Design review of an antibody Fv against a Psychrosphaera DUF3283 protein

The target is a DUF3283 family protein from Psychrosphaera. The site is a mostly helical surface with a short loop at one edge, and the binder is an antibody Fv.

Target sequence, possibly a single domain of the protein: MSHNIATMPQKEQDAIQHDLMASFWAYKEKRGLMSRPEIIKYIHQHFLEADLQQHLMDRYEYFKSV

Starting heavy and light variable domains: VH: QVQLQQWGAGLLKPSETLSLTCAVYGGSFSSYLISWIRQPPGKGLEWIGEINSSGGTEYNPSLKSRVTMSVDTSKNQFSLKVSSVTAADTAVYFCAREKLDSFYFDVWGKGTTVTVSS VL: QSVLTQPPSASGTPGQRVSISCSGSSSNFRYYLVWWYQQLPGTAPKLLIFFDNKRPSGVPDRFSGSKSGTSASLAISGLRSEDEADYYCAAWGRFSSVLVFGTGTKVTVL

Modelled complex:
């Protein structure tokens, strides 16, 4: 078991980064700085794997609801 | 290629209102945010706030009471106003485009030097 | 506001490796993504690193970023005279859309 967060498995580090991106999109939409169509377009244009696109959509929708 | 051209008054007296403009050329107007960042002489960078093409804004809480940003969509121009200036507002002021997928500034204006006399 | 603390200066000779730290004062800093900007004398800043360790197209791979606990680091390997500049870390607030820049580090090439 790691004694330091810096040695966290890459998959866990990616998940943290994806959640932070999704929360930024959700907050910027809440403040009227980005629209939902813009966010959806960016997710689909910059993340080519369908599973990742769906995960980011799910996390973005989650952060909008909280 | 997106380019940012900025201009505005460079010499102010205390209590006046700073007013700067940033024009966006060569790119989609509706697909980005514009931030203003300032840098006092010999000091670090300070983020002032951001605005989108629909007029949505967010300001640095430390400056929020004195800052207004606006957009003229017919001209692709973004404006910054800072009221009640003092010598502490002396700085180079930059406008910059924020990428919406990575949240970094990929295009910067060349900066406008603003000096507030004592 | 949160403060991102950097050493005021760092130096090296051509070909050496220089590292710059960026430390947050909040217990939650480990959950913040970090950006790094280079500012050459008399110019606007330029992005080097985003999301802790990613380089945009056009940034040489001798620039690298990492993050551990409450500290982030920018490394410049194969130091060159054109790397003499000020370097700033930055982080967006987790739920605020407010950007904070680090205190800045002047890198000198000896």
């Amino acid at each position: 078991m790691s004694h330091n967060i810096a040695t966290m498995p890459q998959k866990e580090q990616d998940a943290i980064q994806h959640d932070l991106m999704a929360s930024f999109w959700a907050y910027k939409e809440k403040r009227g700085l980005m629209s939902r169509p813009e966010i959806i377009k960016y997710i689909h244009q910059h993340f080519l794997e369908a599973d990742l696109q769906q995960h980011l959509m799910d996390r973005y929708e989650y952060f909008k609801s909280v | 290629q997106v380019q940012l051209q900025q201009w505005g008054a460079g010499l102010l007296k205390p209590s006046e209102t700073l007013s700067l403009t940033c024009a966006v050329y060569g790119g989609s107007f509706s697909s980005y945010l514009i931030s203003w960042i300032r840098q006092p002489p010999g000091k670090g960078l300070e983020w002032i706030g951001e605005i989108n093409s629909s007029g949505g804004t967010e300001y640095n809480p430390s400056l929020k009471s004195r800052v207004t940003m606006s957009v003229d969509t017919s001209k692709n121009q973004f404006s910054l106003k800072v009221s009640s200036v003092t010598a502490a507002d002396t700085a180079v002021y930059f406008c910059a485009r924020e990428k919406l997928d990575s949240f970094y500034f990929d295009v910067w204006g060349k900066g406008t030097t603003v000096t507030v006399s004592s | 506001q949160s403060v991102l603390t950097q050493p005021p200066s760092a130096s090296g000779t051509p070909g050496q490796r220089v590292s710059i730290s960026c430390s947050g004062s909040s217990s939650n800093f480990r959950y913040y993504l970090v950006w790094w900007y280079q500012q050459l004398p008399g110019t606007a800043p330029k992005l080097l690193i985003f999301f802790d360790n990613k380089r945009p197209s056009g940034v040489p791979d001798r620039f690298s970023g990492s993050k551990s606990g409450t500290s982030a680091s920018l490394a410049i390997s194969g130091l060159r005279s054109e790397d003499e500049a000020d370097y700033y870390c930055a982080a967006w607030g987790r739920f605020s859309s407010v950007l904070v820049f680090g205190t800045g580090t002047k890198v000198t090439v000896l």

All structures and effects described here are computed from predicted models of the interface, and none is measured. Numbering runs sequentially along each chain and follows no antibody scheme.

The target presents a hydrophobic patch of L20, M21, F24 and W25, followed by Y27, the basic K28 and R31, and the loop from G32 to M34. In the starting design, the light chain lies mainly along target Q17 to Y27, heavy CDR3 reaches from the patch to target Y42 and H46, and heavy CDR2 meets the loop. This design is the first reference, and each mutant is built from the current reference and compared with it.

Heavy F103K is paired with light L33F. The original heavy phenylalanine rests against target F24, W25 and K28, and the light leucine against target Q17 and L20. The mutant comes out far behind in the prediction. It cannot be placed reliably on the target, so its contacts are unknown. A charge in the hydrophobic patch is a plausible cause, but the mutations are not separated.

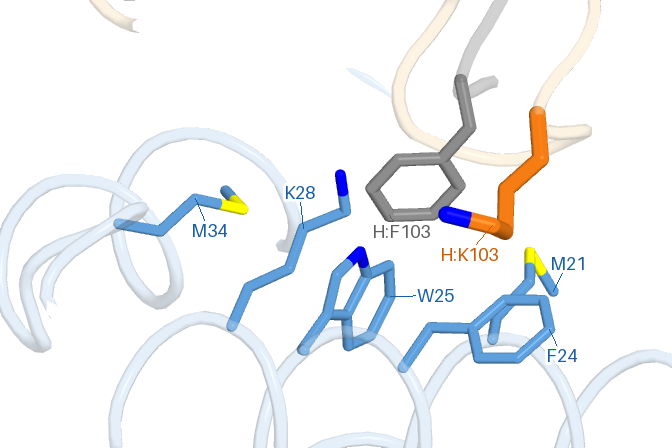
Heavy F103K near target F24, W25 and K28, with the old side chain gray, the new one orange and target residues blue. In every panel, a dashed line is a polar contact in that particular model; only those that persist from model to model count as bonds in the text.

Heavy G56A adds a methyl group where glycine only grazes target G32 and L33. The change is predicted to be neutral and is not kept. Alanine settles against both loop residues, and heavy K64 is no longer near the like charge of target R31, yet neither change yields a net benefit.

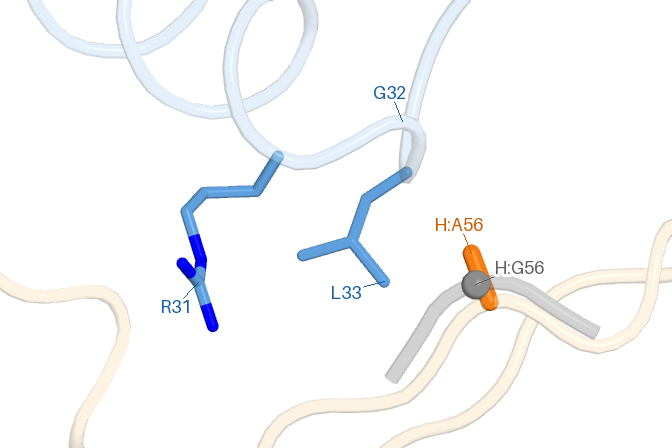
Heavy G56A beside target R31, G32 and L33.

Heavy F103Y with light L33R alters the ring on target F24, W25 and K28 and the leucine on target Q17 and L20. The result is a large predicted loss. The model offers no dependable arrangement of the complex. Both mutations bring polar groups to largely nonpolar contacts, so either could be responsible.

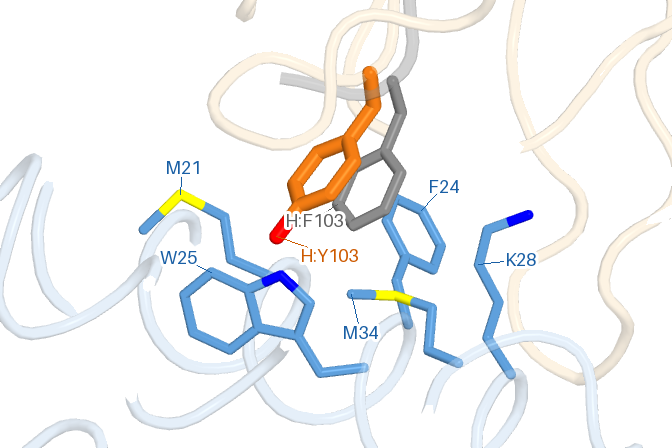
Heavy F103Y near target F24, W25 and K28, with the mutant laid onto the reference pose.

Heavy F103Y alone adds just a hydroxyl to the ring that meets target F24, W25 and K28. It is expected to reduce affinity sharply. Placement is again uncertain, so this mutation suffices for a large loss without light L33R. There may be no room or hydrogen-bond partner for the hydroxyl.

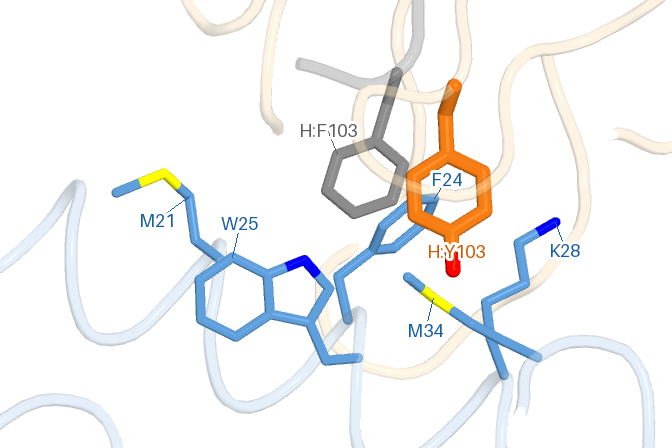
Heavy F103Y among target M21, F24, W25, K28 and M34.

Light F51S replaces a CDR2 residue that lies against target M21 and makes a backbone hydrogen bond with target Q17. By the model, this mutant is less likely to bind. Serine keeps only a faint contact with target Q17 and is probably too small to cover the methionine.

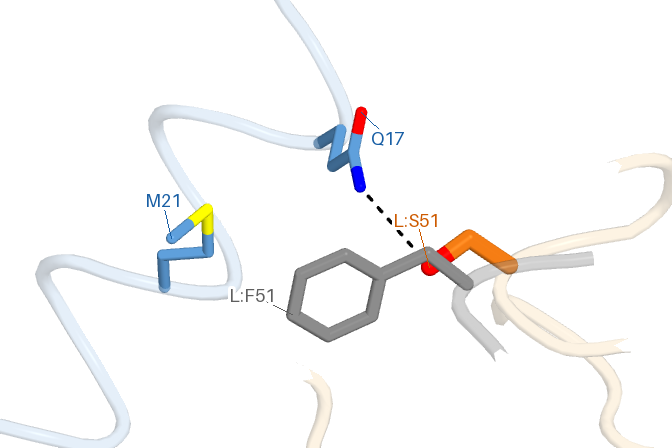
Light F51S with target Q17 and M21.

Light F51N and light S96R change that same phenylalanine on target Q17 and M21, along with a CDR3 serine that skims target Y27. The pair is predicted to be deleterious. Asparagine retains the backbone bond but loses target M21, while arginine remains marginal. Hydrogen bonds from heavy S31 and D101 disappear, as does the packing of light R94 against target L20. Loss of the ring would fit both this result and light F51S, though the arginine may contribute.

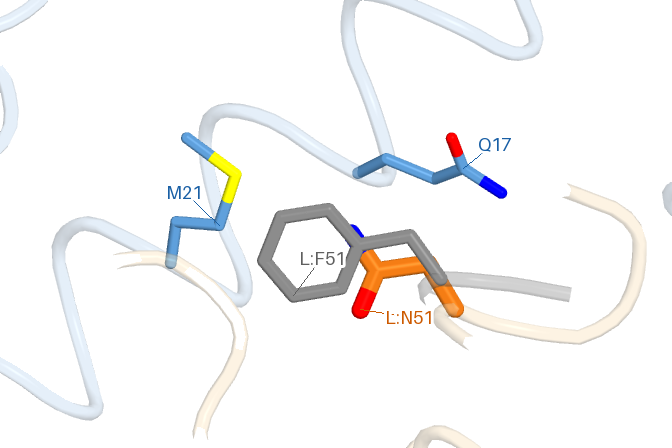
Light F51N with target Q17 and M21.

Light Y31R comes with light S97F. The CDR1 tyrosine hardly reaches target L20, whereas the CDR3 serine contacts target Y27 and hydrogen-bonds to target K28. This mutant comes out ahead in the prediction and becomes the reference, carrying both mutations forward. Light F97 lies against target F24 and Y27, and light R31 only brushes target I16. The serine's hydrogen bond is gone, as are the bond from heavy S31 to target Y42 and the contacts of heavy D101 with target H46. Added aromatic packing may outweigh these losses, but neither mutation is tested alone.

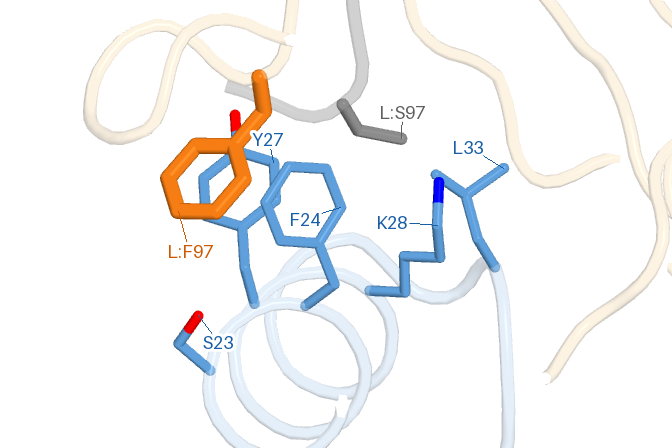
Light S97F near target F24, Y27 and K28.

Light R94S shortens a CDR3 side chain that leans on target L20. The outcome is a predicted loss. Serine scarcely reaches target L20 and F24, and light F51 loses its packing against target Q17. The arginine's long aliphatic stem probably serves as a hydrophobic surface here.

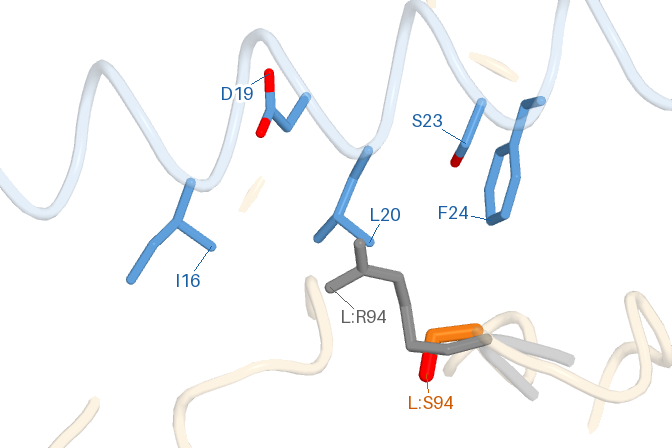
Light R94S near target D19, L20 and F24.

Heavy D101E is combined with light F51N. In the current reference, the aspartate packs against and hydrogen-bonds to target Y42, and the phenylalanine covers target Q17 and M21. Together they are expected to reduce affinity. Glutamate touches target Y42 and H46 without those hydrogen bonds, and asparagine makes only a backbone bond with target Q17. Every mutant lacking the light F51 ring falls behind, so the glutamate's share is unclear.

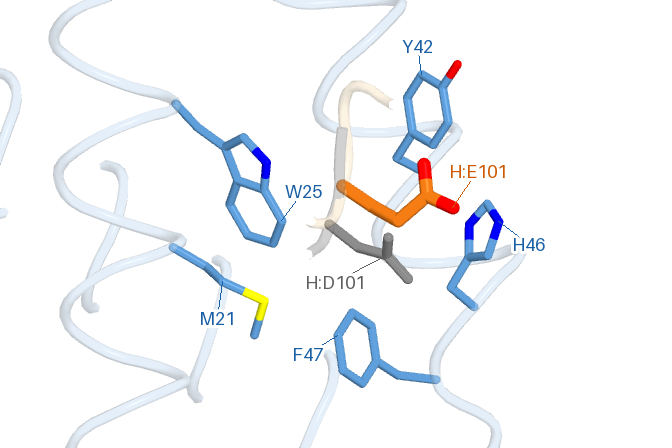
Heavy D101E near target W25, Y42 and H46.

Light L33K puts lysine in place of the CDR1 leucine spanning target I16, Q17 and L20. It comes out behind in the prediction. Lysine holds only target L20, and light F51 moves its packing from target M21 to L20. A branched, uncharged side chain appears to fit this helix face better.

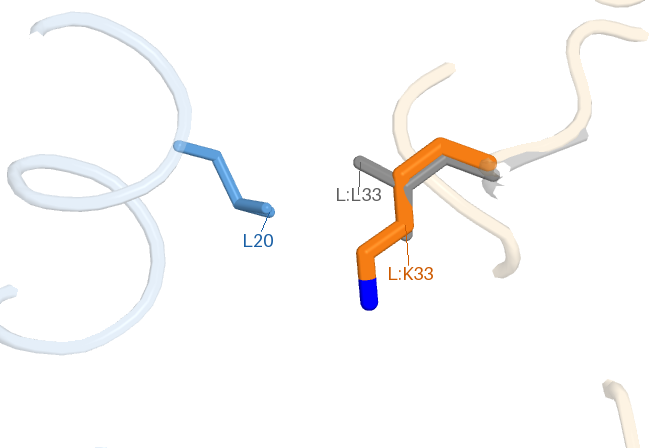
Light L33K beside target L20, with the reference binder laid onto the new pose.

Light W92L exchanges the CDR3 tryptophan resting on target F24 for leucine. The model makes this mutant less likely to bind. Leucine has little contact with that ring, and although light F97 gains target S23, heavy E50 loses target L33. The broad indole likely reaches a surface that leucine cannot.

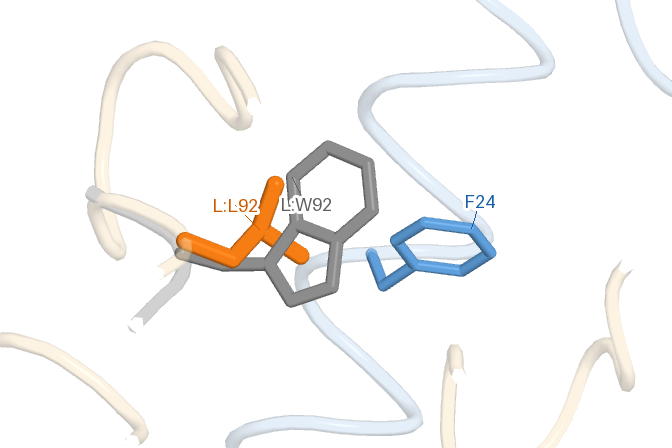
Light W92L beside target F24.

Heavy G56A is now made in the current reference, where glycine still only grazes target G32 and L33. The prediction is essentially unchanged, and glycine stays. Alanine again meets the loop, heavy K64 again parts from target R31, and heavy D101 regains its hydrogen bond to target H46. Extra contacts do not necessarily make a design better.

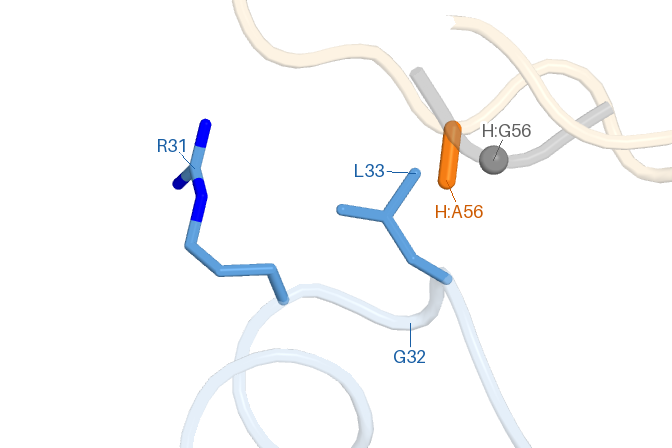
Heavy G56A with target R31, G32 and L33.

Heavy N52D and heavy G56R both face the target loop. The asparagine hydrogen-bonds to the backbone of target G32 and L33 and packs against the latter, while the glycine lies at the fringe of both. The combination is predicted to be deleterious. The binder shifts, and heavy D52 keeps its packing but trades the backbone bonds for a salt bridge to target R31, against which heavy R56 brings a like charge. Despite some new contacts elsewhere, the salt bridges from heavy E50 to target K28 and heavy E58 to target R31 break. The rearranged charges and loss of the amide donor may both matter.

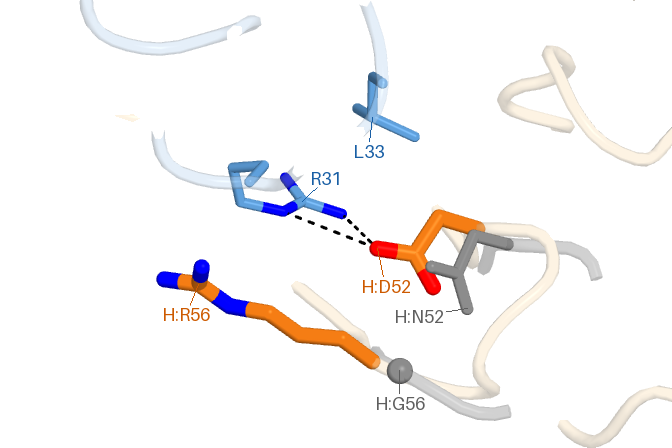
Heavy N52D and G56R near target R31 and L33, with the reference binder laid onto the new pose.

Heavy S31Y accompanies heavy N52I, replacing a serine in slight contact with target E38 and the asparagine bonded to target G32 and L33. The mutant is far less likely to bind, by the model. No trustworthy placement emerges, so contacts cannot show which mutation is responsible.

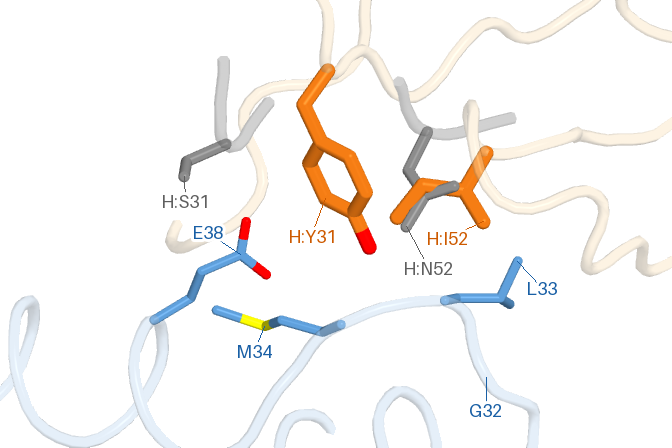
Heavy N52I and S31Y near target G32, L33, M34 and E38.

Heavy N52I alone swaps the amide bonded to target G32 and L33 for a hydrocarbon side chain. The predicted loss is large even without heavy S31Y. Isoleucine still touches target L33, but the backbone bonds vanish and heavy L33 loses its packing against that target leucine. Neither isoleucine nor aspartate can donate a side-chain hydrogen bond, which suggests that the loop needs a donor here.

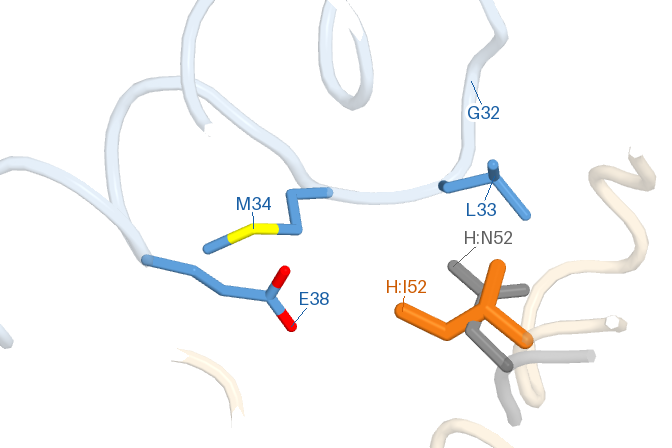
Heavy N52I near target G32, L33 and M34.

Heavy F103W enlarges a ring that now contacts target L20, M21, F24, W25 and K28. It is expected to reduce affinity. Tryptophan loses target L20 while retaining the others. Taken with the tyrosine and lysine mutants, this suggests a pocket closely matched to phenylalanine's shape and nonpolar character.

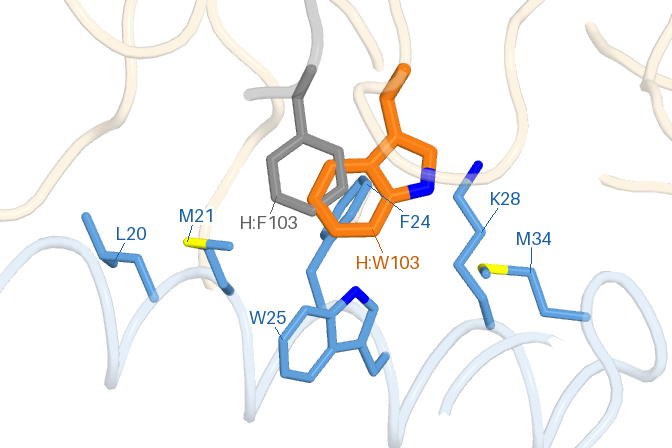
Heavy F103W among target L20, M21, F24, W25 and K28.

Heavy E58D shortens an acid that forms a salt bridge with target R31 and both packs against and hydrogen-bonds to target Y27. The mutation is predicted to be beneficial and joins the reference. Aspartate preserves these interactions, and backbone hydrogen bonds appear between heavy T57 and target R31 and between light F51 and target Q13. The shorter side chain may let heavy CDR2 sit closer, although its own contacts do not explain the gain.

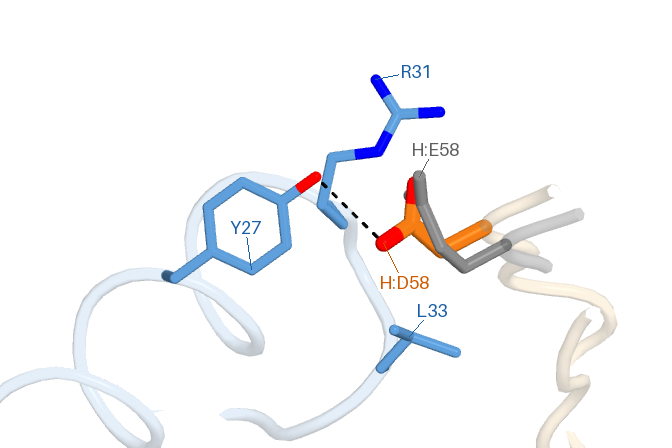
Heavy E58D near target Y27, R31 and L33.

Heavy I51L is paired with light W92F. The isoleucine is at the edge of contact with target L33, and the tryptophan rests on target F24. This mutant falls far behind in the prediction. The new residues keep much the same contacts, but heavy F103 loses target L20, light L33 loses target I16, and light F51 loses its bond to target Q13. Small packing changes may spread across the interface, and neither mutation can be singled out.

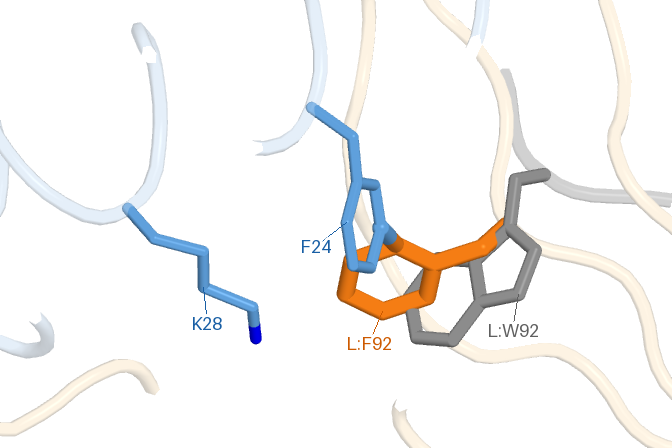
Light W92F near target F24 and K28.

The best design overall carries light Y31R, light S97F and heavy E58D. It comes out far ahead of the starting design in the prediction, and its interface is modelled with confidence.

Final sequences: VH: QVQLQQWGAGLLKPSETLSLTCAVYGGSFSSYLISWIRQPPGKGLEWIGEINSSGGTDYNPSLKSRVTMSVDTSKNQFSLKVSSVTAADTAVYFCAREKLDSFYFDVWGKGTTVTVSS VL: QSVLTQPPSASGTPGQRVSISCSGSSSNFRRYLVWWYQQLPGTAPKLLIFFDNKRPSGVPDRFSGSKSGTSASLAISGLRSEDEADYYCAAWGRFSFVLVFGTGTKVTVL

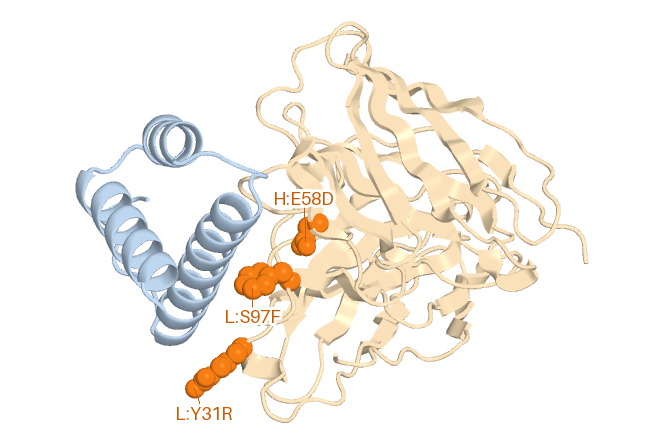
The whole final complex, with the target pale blue, the binder pale orange and side chains that differ from the start as orange spheres.

The predictions favor a binder that covers the target's hydrophobic helix face with closely fitting side chains. Heavy 103 wants phenylalanine at the center. Around it, the preferred residues are leucine at light 33 on target I16 and L20, phenylalanine at light 51 on target M21, tryptophan at light 92 on target F24, and a long side chain such as arginine at light 94 on target L20. Phenylalanine at light 97 extends this cover to target Y27 and is favored in company with light R31.

Toward the loop, the predictions favor specific polar partners: asparagine at heavy 52 for the target backbone, and aspartate over glutamate at heavy 58 for target Y27 and R31. Heavy E50 and E98 pair with target K28, and heavy L100 and D101 meet target Y42, though none of these is varied alone. Heavy 56 tolerates alanine without benefit. The changes to avoid are polar or larger groups at heavy 103, a positive charge at light 33, smaller side chains at light 51, 92 or 94, and loss of the hydrogen-bond donor at heavy 52.